Fitting a helical minibinder to a DUF4440 protein

A protein surface made of β-strands poses an awkward chemical problem. Its oily side chains favor burial, but the charged groups and exposed backbone among them need partners once water is pushed aside. Here the surface belongs to a DUF4440 domain-containing protein from Pseudoroseomonas aestuarii, and the binder is a helical chain of 73 residues.

Target sequence: MPRIVGRPRRHGQPAGLCGPHRNTLLYQNMLHPREAPMRDAAARQAMDEVNRIFEEQVVGQGRFEALDQVYTRDALILPPGGEAVQGLEAIRAFWQQAARSLGVTACRLRPFETTILGEMACEVARGEIVTGSATIPIQYVVLWKCGDGGWKWHRDIWNTSA

Starting binder: GDEEIRKKFEEMLKKIRERVRELIKRGFSDPKVIASILLFRFYMEFGEPPSPELAKEMLKELEKEVEKVLKER

A model of the two together, with the target as the first chain:
Amino acid sequence: MPRIVGRPRRHGQPAGLCGPHRNTLLYQNMLHPREAPMRDAAARQAMDEVNRIFEEQVVGQGRFEALDQVYTRDALILPPGGEAVQGLEAIRAFWQQAARSLGVTACRLRPFETTILGEMACEVARGEIVTGSATIPIQYVVLWKCGDGGWKWHRDIWNTSA
Amino acid sequence: GDEEIRKKFEEMLKKIRERVRELIKRGFSDPKVIASILLFRFYMEFGEPPSPELAKEMLKELEKEVEKVLKER
Repeated sequence: MPRIVGRPRRHGQPAGLCGPHRNTLLYQNMLHPREAPMRDAAARQAMDEVNRIFEEQVVGQGRFEALDQVYTRDALILPPGGEAVQGLEAIRAFWQQAARSLGVTACRLRPFETTILGEMACEVARGEIVTGSATIPIQYVVLWKCGDGGWKWHRDIWNTSA
Repeated sequence: GDEEIRKKFEEMLKKIRERVRELIKRGFSDPKVIASILLFRFYMEFGEPPSPELAKEMLKELEKEVEKVLKER
């Protein structure tokens, strides 16, 4: 059966978009260690909003142009055993075809481990994809990057158990 | 480039068993998931991602190392 790889992001988070500019972010990384958890919580919140964009707009509404708000421009999907999907246009086409092939109606992303270091983060998650006939469990690992447009998926590696 | 990334990756592999055990203690058990976490943590520490081809090679090597540690328990 075809496998679905899914990870998300959206624009518009007012306070937690990406945190400070690059120069300010370097300054923030030099802050007292006790302040790092508050910065990490804001980053986690911004990442949750991006995941929501993928779940609701991309998958739930079929708005694949919203992937511009989820992936970095030079993002890469590395499927198991398959060829890399490189760049935002190819990634949009990849998701359009995957959703059509499986008849996907919903997706739920459940992060359970996030390690944040500066402008990058590693997220491990489980989730599920709902089709007309089944709910398919997934798991994935995503490297996040915080840049001009906020936190977005930069590298996406997914693994499924058949 | 990839030559420099590969050299630093080999240095990380010398300490790989400790990193794998840490993830197992946190409840991770799937070698592919553990390898992916380790690869991305390496990217974060090194600051530059490898080419897709090198990334696939590094993932395979990490999976092998993870499987070795899992067999020892």

All structures and outcomes here come from computer prediction, and none is measured. Each candidate is built from the best design so far, called the reference, and compared with it. At the outset, the binder's second helix lies across the target's strands, with further contacts from its first and third helices and a loop.

In the binder's third helix, P52 rests on target L76 and A55 grazes target L78. Is P52→A/A55→K predicted to make the binder stickier? No, far less sticky. The candidate has no reliable placement on the target. Losing the proline contact or putting a long, charged lysine beside a leucine could be responsible, but the two effects cannot be separated.

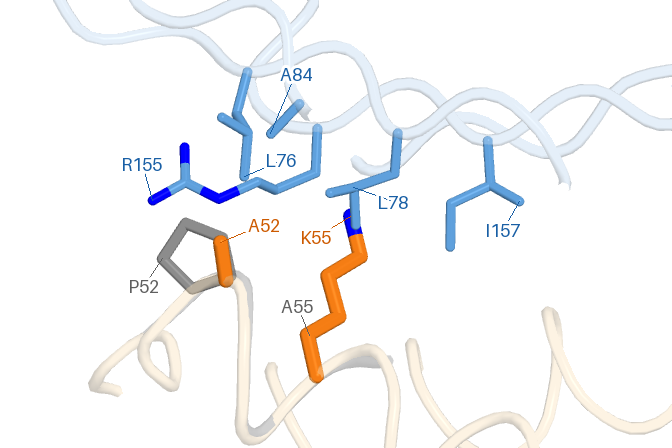
P52→A/A55→K laid onto the earlier pose near target L76 and L78, with old side chains gray, new ones orange and target residues blue. In every panel, a dashed line is a polar contact in that particular model; the text counts only contacts that most of the models share.

Binder Y43, in the second helix, leans on target L143. Is the Y43→L version expected to be a better binder than the reference? No, it is a much poorer one, again without a convincing pose. Leucine is hydrophobic too, so the position probably needs the reach or flat face of a ring.

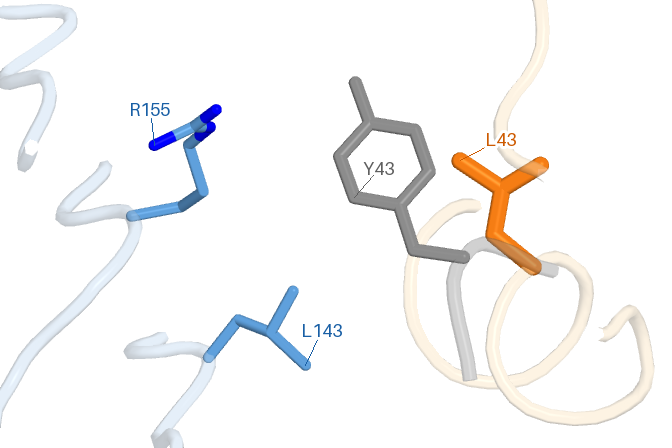
Y43→L beside target L143 and R155.

Binder V33, early in the second helix, touches target Q139. Does V33→I bind less well in the prediction? No, it binds far better. Isoleucine keeps Q139 and reaches target V141 and W158, so its extra carbon seems to fill space that valine leaves empty. Binder K32 also settles against target L78, while P52 leaves target L76. This candidate becomes the reference.

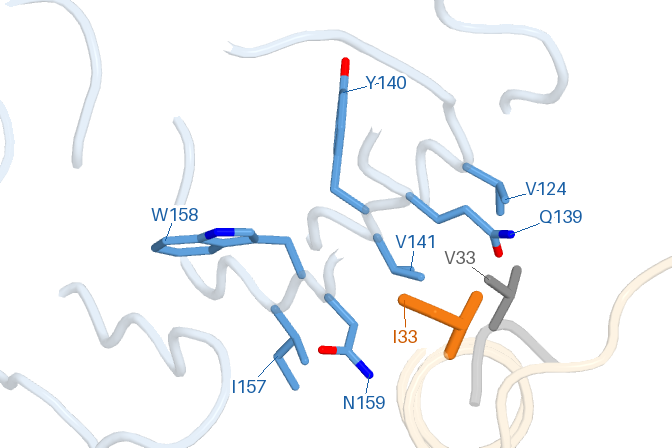
V33→I among target Q139, V141 and W158.

Binder R26, in the first helix, forms a salt bridge with target E113, and S36, in the second, sits against target V141 and I157. Should R26→W/S36→H make the binder stickier? No, it is predicted to be less sticky. The pose moves, tryptophan lies against target F112 and E113 without pairing charges, and histidine keeps only I157. Either mutation could be the cause.

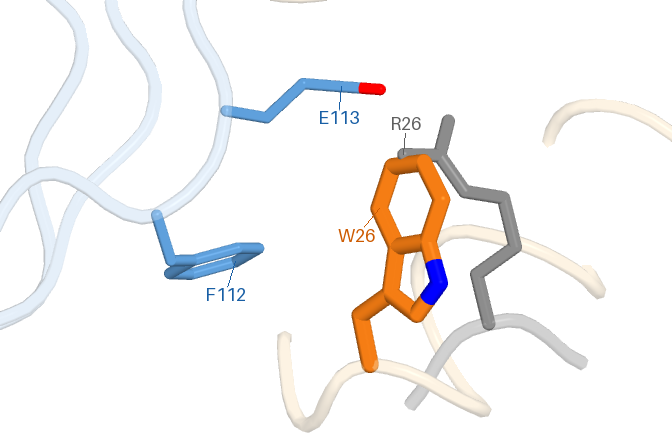
R26→W beside target F112 and E113.

Is R26→W alone, replacing that same partner of target E113, a better binder by computation? No, it is far poorer. Tryptophan touches target F112 and its backbone hydrogen-bonds to target R126, but the salt bridge is gone, and binder I33 and S36 slip off target V141. The milder loss with the pair suggests that H36 offsets some of the damage.

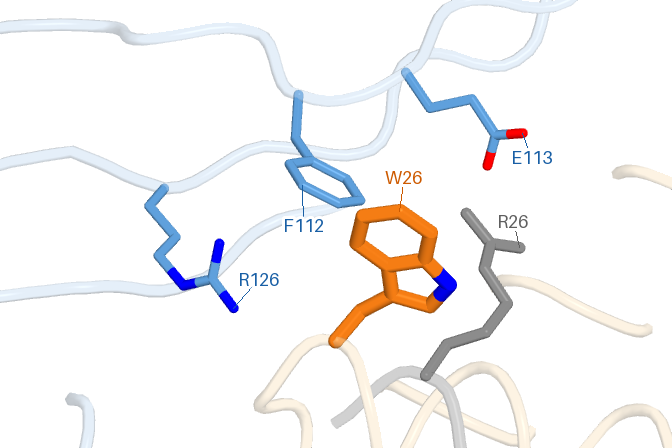
R26→W with target F112, E113 and R126.

Binder F28, in the loop between the first two helices, covers target F112 and V124, while S36 meets target V141 and I157. Is F28→I/S36→H predicted to bind less well? No, it binds better. I28 keeps both partners and adds target Q139, and H36 rests on I157. The backbones of binder R26 and S29 gain hydrogen bonds to target R126 and Q139, although K32 loses its bonds to the target backbone. The loop may sit closer to the strands, but neither mutation can take sole credit. Both are carried forward.

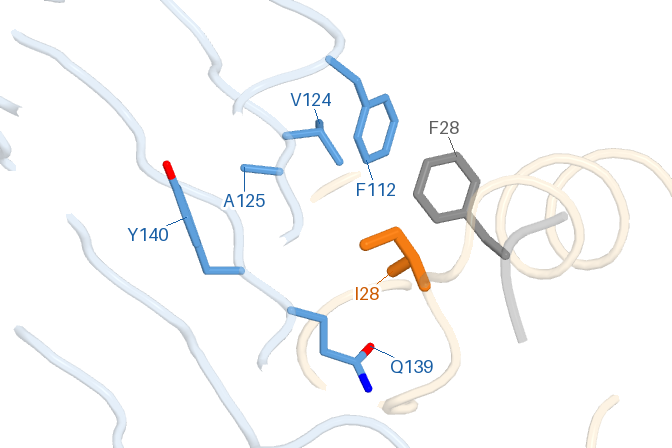
F28→I beside target F112, V124 and Q139.

Binder I33 now nestles among target Q139, Y140, V141, I157, W158 and N159, with H36 on I157. Does reverting them, I33→V/H36→S, make the modelled binder stickier? No, less sticky. Valine retains only Q139, serine regains V141, and the shifted pose breaks the backbone bond from binder R26 to target R126. The smaller side chain at 33 probably contributes, given the earlier gain from isoleucine.

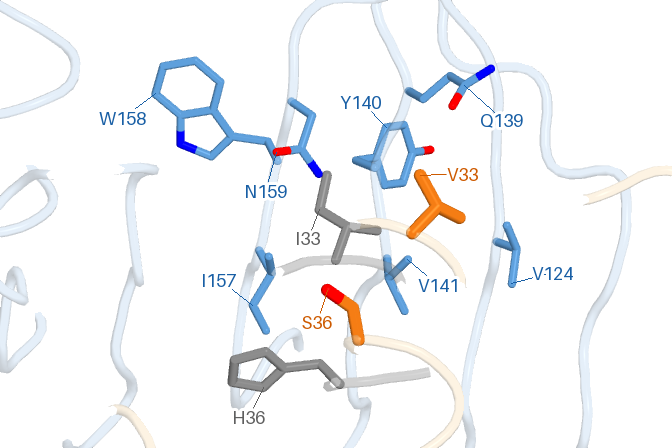
I33→V/H36→S near target Q139, V141 and I157.

Binder R26 engages target F112, E113 and R126, and loop residue G47 only brushes target R22. Is the R26→L/G47→E version predicted to be the better binder? No, it is far poorer and finds no dependable pose. Leucine cannot pair with E113, and replacing glycine may strain the loop, so there are two plausible causes.

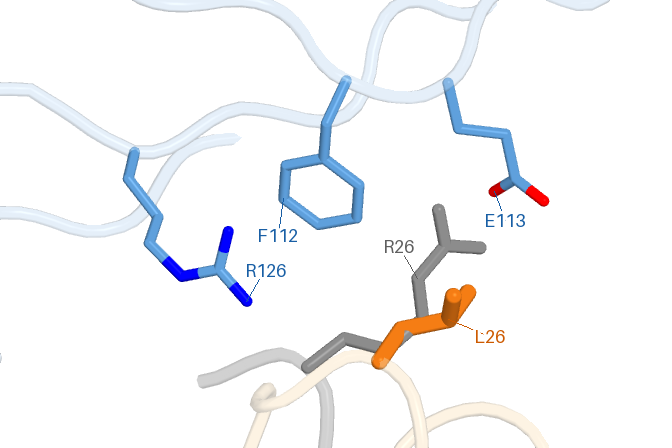
R26→L near target F112, E113 and R126.

In the second helix, binder K32 skims target L78, and I33 fills its niche around target V141 and W158. Is K32→V/I33→F expected to bind less well? Yes, far less well. Valine makes no lasting contact. Phenylalanine keeps target Q139, Y140 and V141 and reaches V124, but loses I157, W158 and N159 as the binder moves. The ring may be too bulky here, though valine's poor helix-forming tendency could also matter.

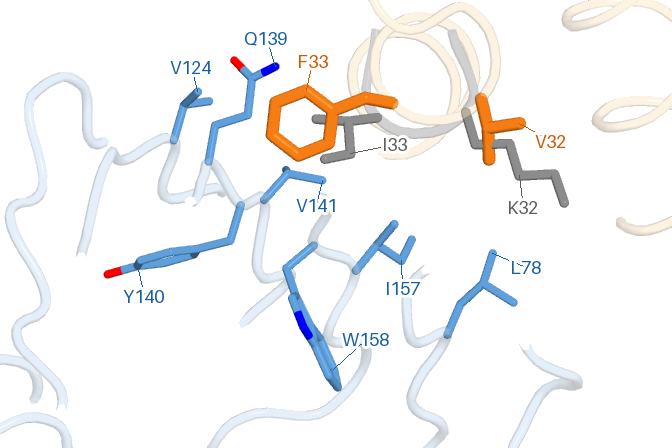
K32→V/I33→F near target L78, V124, Q139 and V141.

On this reference, binder R26 has contacts with target F112 and R126 as well as its salt bridge to E113. Does R26→W now increase the predicted stickiness? No, it lowers it sharply. Tryptophan preserves the F112 contact and the backbone bond to R126, and only the salt bridge disappears. That points to the charge pair as important in this pose.

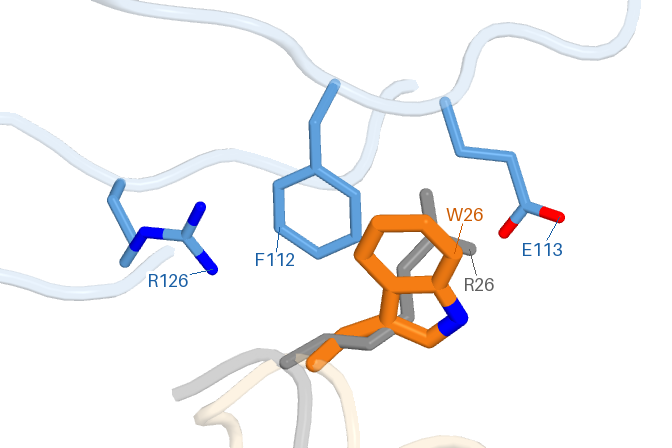
R26→W next to target F112, E113 and R126.

Binder I33 sits among target Q139, V141 and W158. Farther along the helix, M44 spreads over target T115, L117, M120, A121 and C122, and loop residue E48 grazes target R22. Is I33→A/M44→F/E48→Q a better binder in the model? No, it is far poorer, with no trustworthy placement. Alanine probably leaves a hollow, and a rigid ring may fit less readily than methionine, but the loss cannot be assigned to any one of the three.

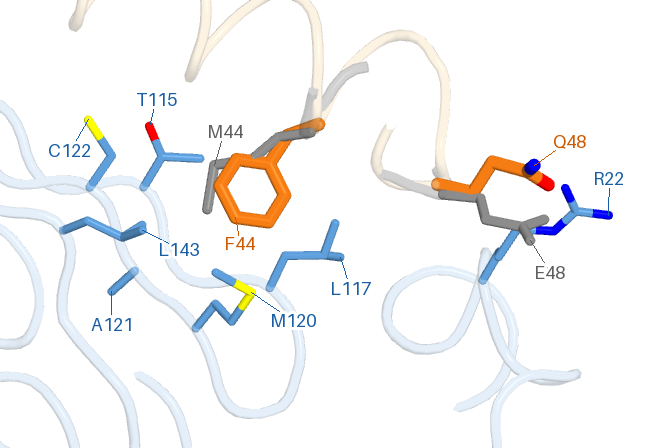
M44→F/E48→Q laid onto the earlier pose near target R22, L117, M120 and C122.

Binder R26 still pairs with target E113 beside F112, and H36 lies on target I157. Is R26→I/H36→W predicted to bind less well? Yes, less well. I26 keeps only the backbone bond to target R126. W36 extends to target L78, while binder I33 loses target V141. The missing salt bridge is a likely cause, though both mutations alter contacts.

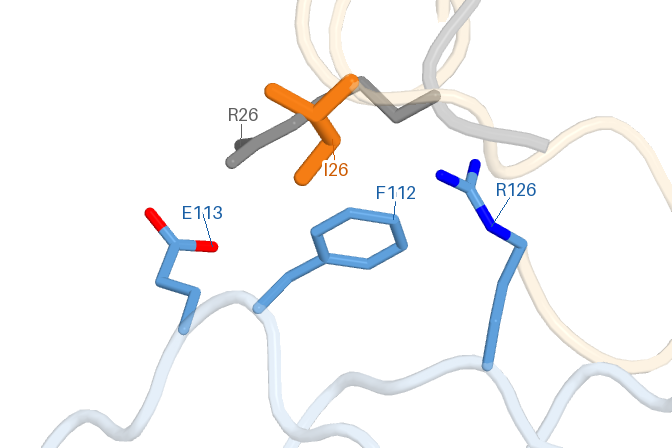
R26→I beside target F112, E113 and R126.

Does H36→W alone, enlarging the ring on target I157, make the computed binder stickier? No, about equally sticky, so the reference stands. Tryptophan again adds target L78 while binder I33 loses target V141, and these changes may cancel. This implicates R26→I in the preceding loss.

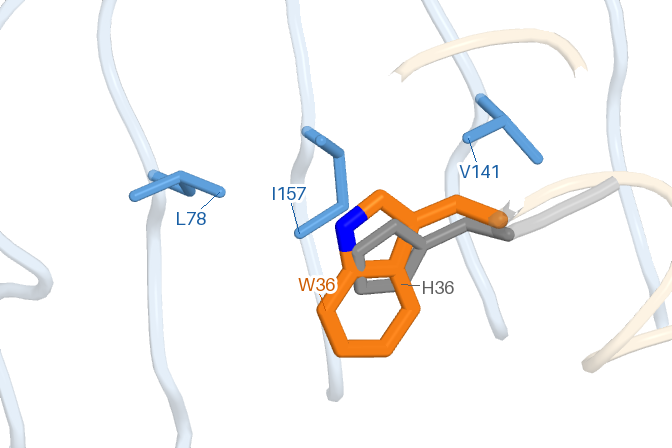
H36→W with target L78, V141 and I157.

In the current pose, binder Y43 rests on target M120. Is the Y43→W version predicted to outdo the reference? Yes, it is the better binder and becomes the new reference. Tryptophan spans target M120 and L143, and binder M44 also reaches L143. Together with the leucine result, this suggests that a broad aromatic face suits the patch. The pose shifts too, and binder R19 takes over from R26 as the partner of target E113.

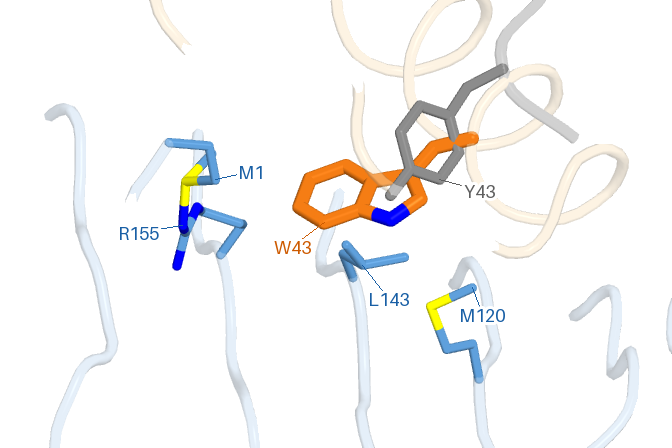
Y43→W beside target M120, L143 and R155.

Binder I5 is in the first helix, P31 and F46 are at opposite ends of the second, and none touches the target consistently. Should I5→K/P31→K/F46→M bind less well? No, it is predicted to bind better, and all three mutations are kept. The new side chains also stay clear of the target, so their own contacts do not explain the gain. The effect may be indirect: the binder repositions, W43 adds target H154 and R155, and S29 regains a hydrogen bond to target Q139.

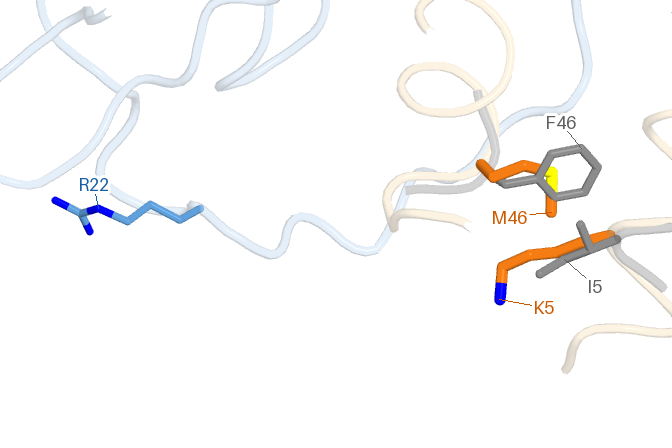
I5→K/F46→M, with target R22 drawn.

Binder K8, in the first helix, is away from the interface, while loop residue S29 hydrogen-bonds to target Q139 through both backbone and side chain. Is K8→R/S29→L predicted to be stickier? No, about equally sticky, and the reference is unchanged. R8 stays off the target, and L29 keeps the backbone bond, so the serine hydroxyl appears dispensable.

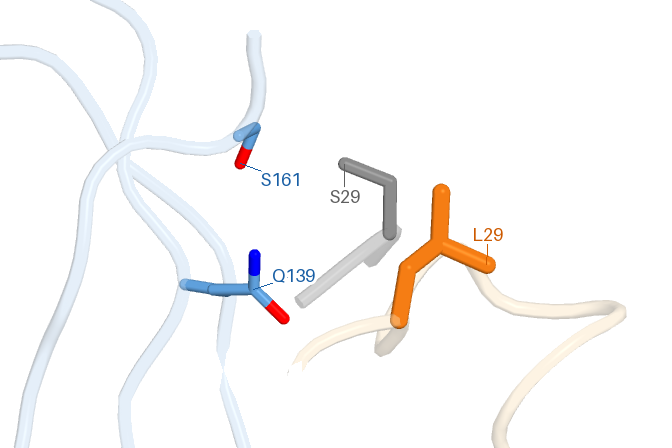
S29→L near target Q139 and S161.

Binder R26 touches target F112 and bonds to the target's R126 through its backbone, M44 covers the patch around target L117, C122 and L143, and E48 has no steady partner. Is R26→F/M44→A/E48→D expected to be a better binder? No, it is far poorer. F26 keeps the arginine's contacts and D48 touches nothing consistently, but A44 retains only L117. The pose changes, with binder R41 replacing R19 at target E113. Uncovering the hydrophobic patch is a likely cause, although M44→A is not tested alone.

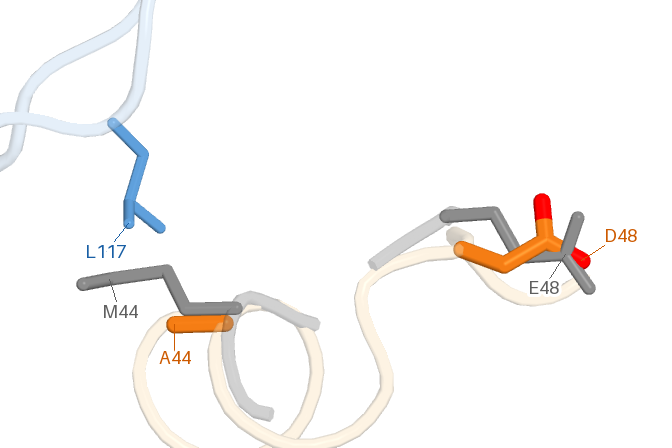
M44→A/E48→D near target L117, with the old binder laid onto the new pose.

The best design overall carries I5→K/F28→I/P31→K/V33→I/S36→H/Y43→W/F46→M. It is predicted to bind far better than the starting binder, and its interface is modelled with confidence.

Final binder: GDEEKRKKFEEMLKKIRERVRELIKRGISDKKIIAHILLFRFWMEMGEPPSPELAKEMLKELEKEVEKVLKER

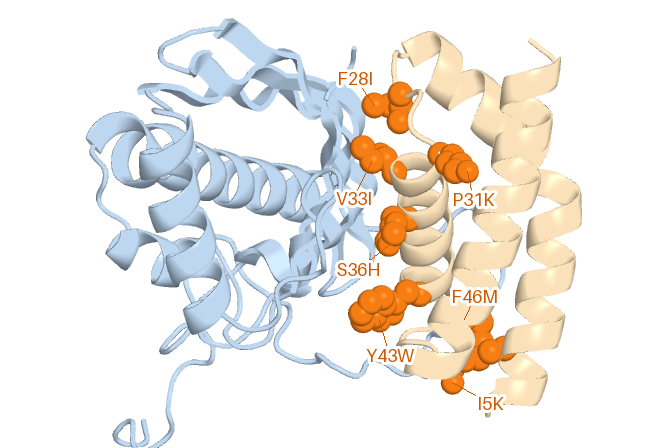
The final complex, with the target pale blue, the binder pale orange and side chains that differ from the start as orange spheres.

For this target, the predictions favor a hydrophobic stripe along the binder's second helix. Isoleucine suits position 33, between target Q139, V141 and W158, and tryptophan suits 43, over target M120 and L143. Between them, binder I37 and F40 cover target V124, V141, C122 and I157, though neither is varied here. Flexible M44 covers the patch around target L117, and histidine or tryptophan serves about equally at 36.

At the polar edge, the predictions favor a loop that seats I28 on target F112 and V124 and offers backbone hydrogen bonds to target Q139, along with an arginine near target E113. That partner is binder R19 in the final pose, yet R26 is worth keeping, since every candidate that replaces it fares worse. The clearest changes to avoid are tryptophan at 26, leucine at 43 and valine in place of isoleucine at 33. Alanine or phenylalanine at 33 or 44 also looks unfavorable, though that evidence comes only from combined mutations.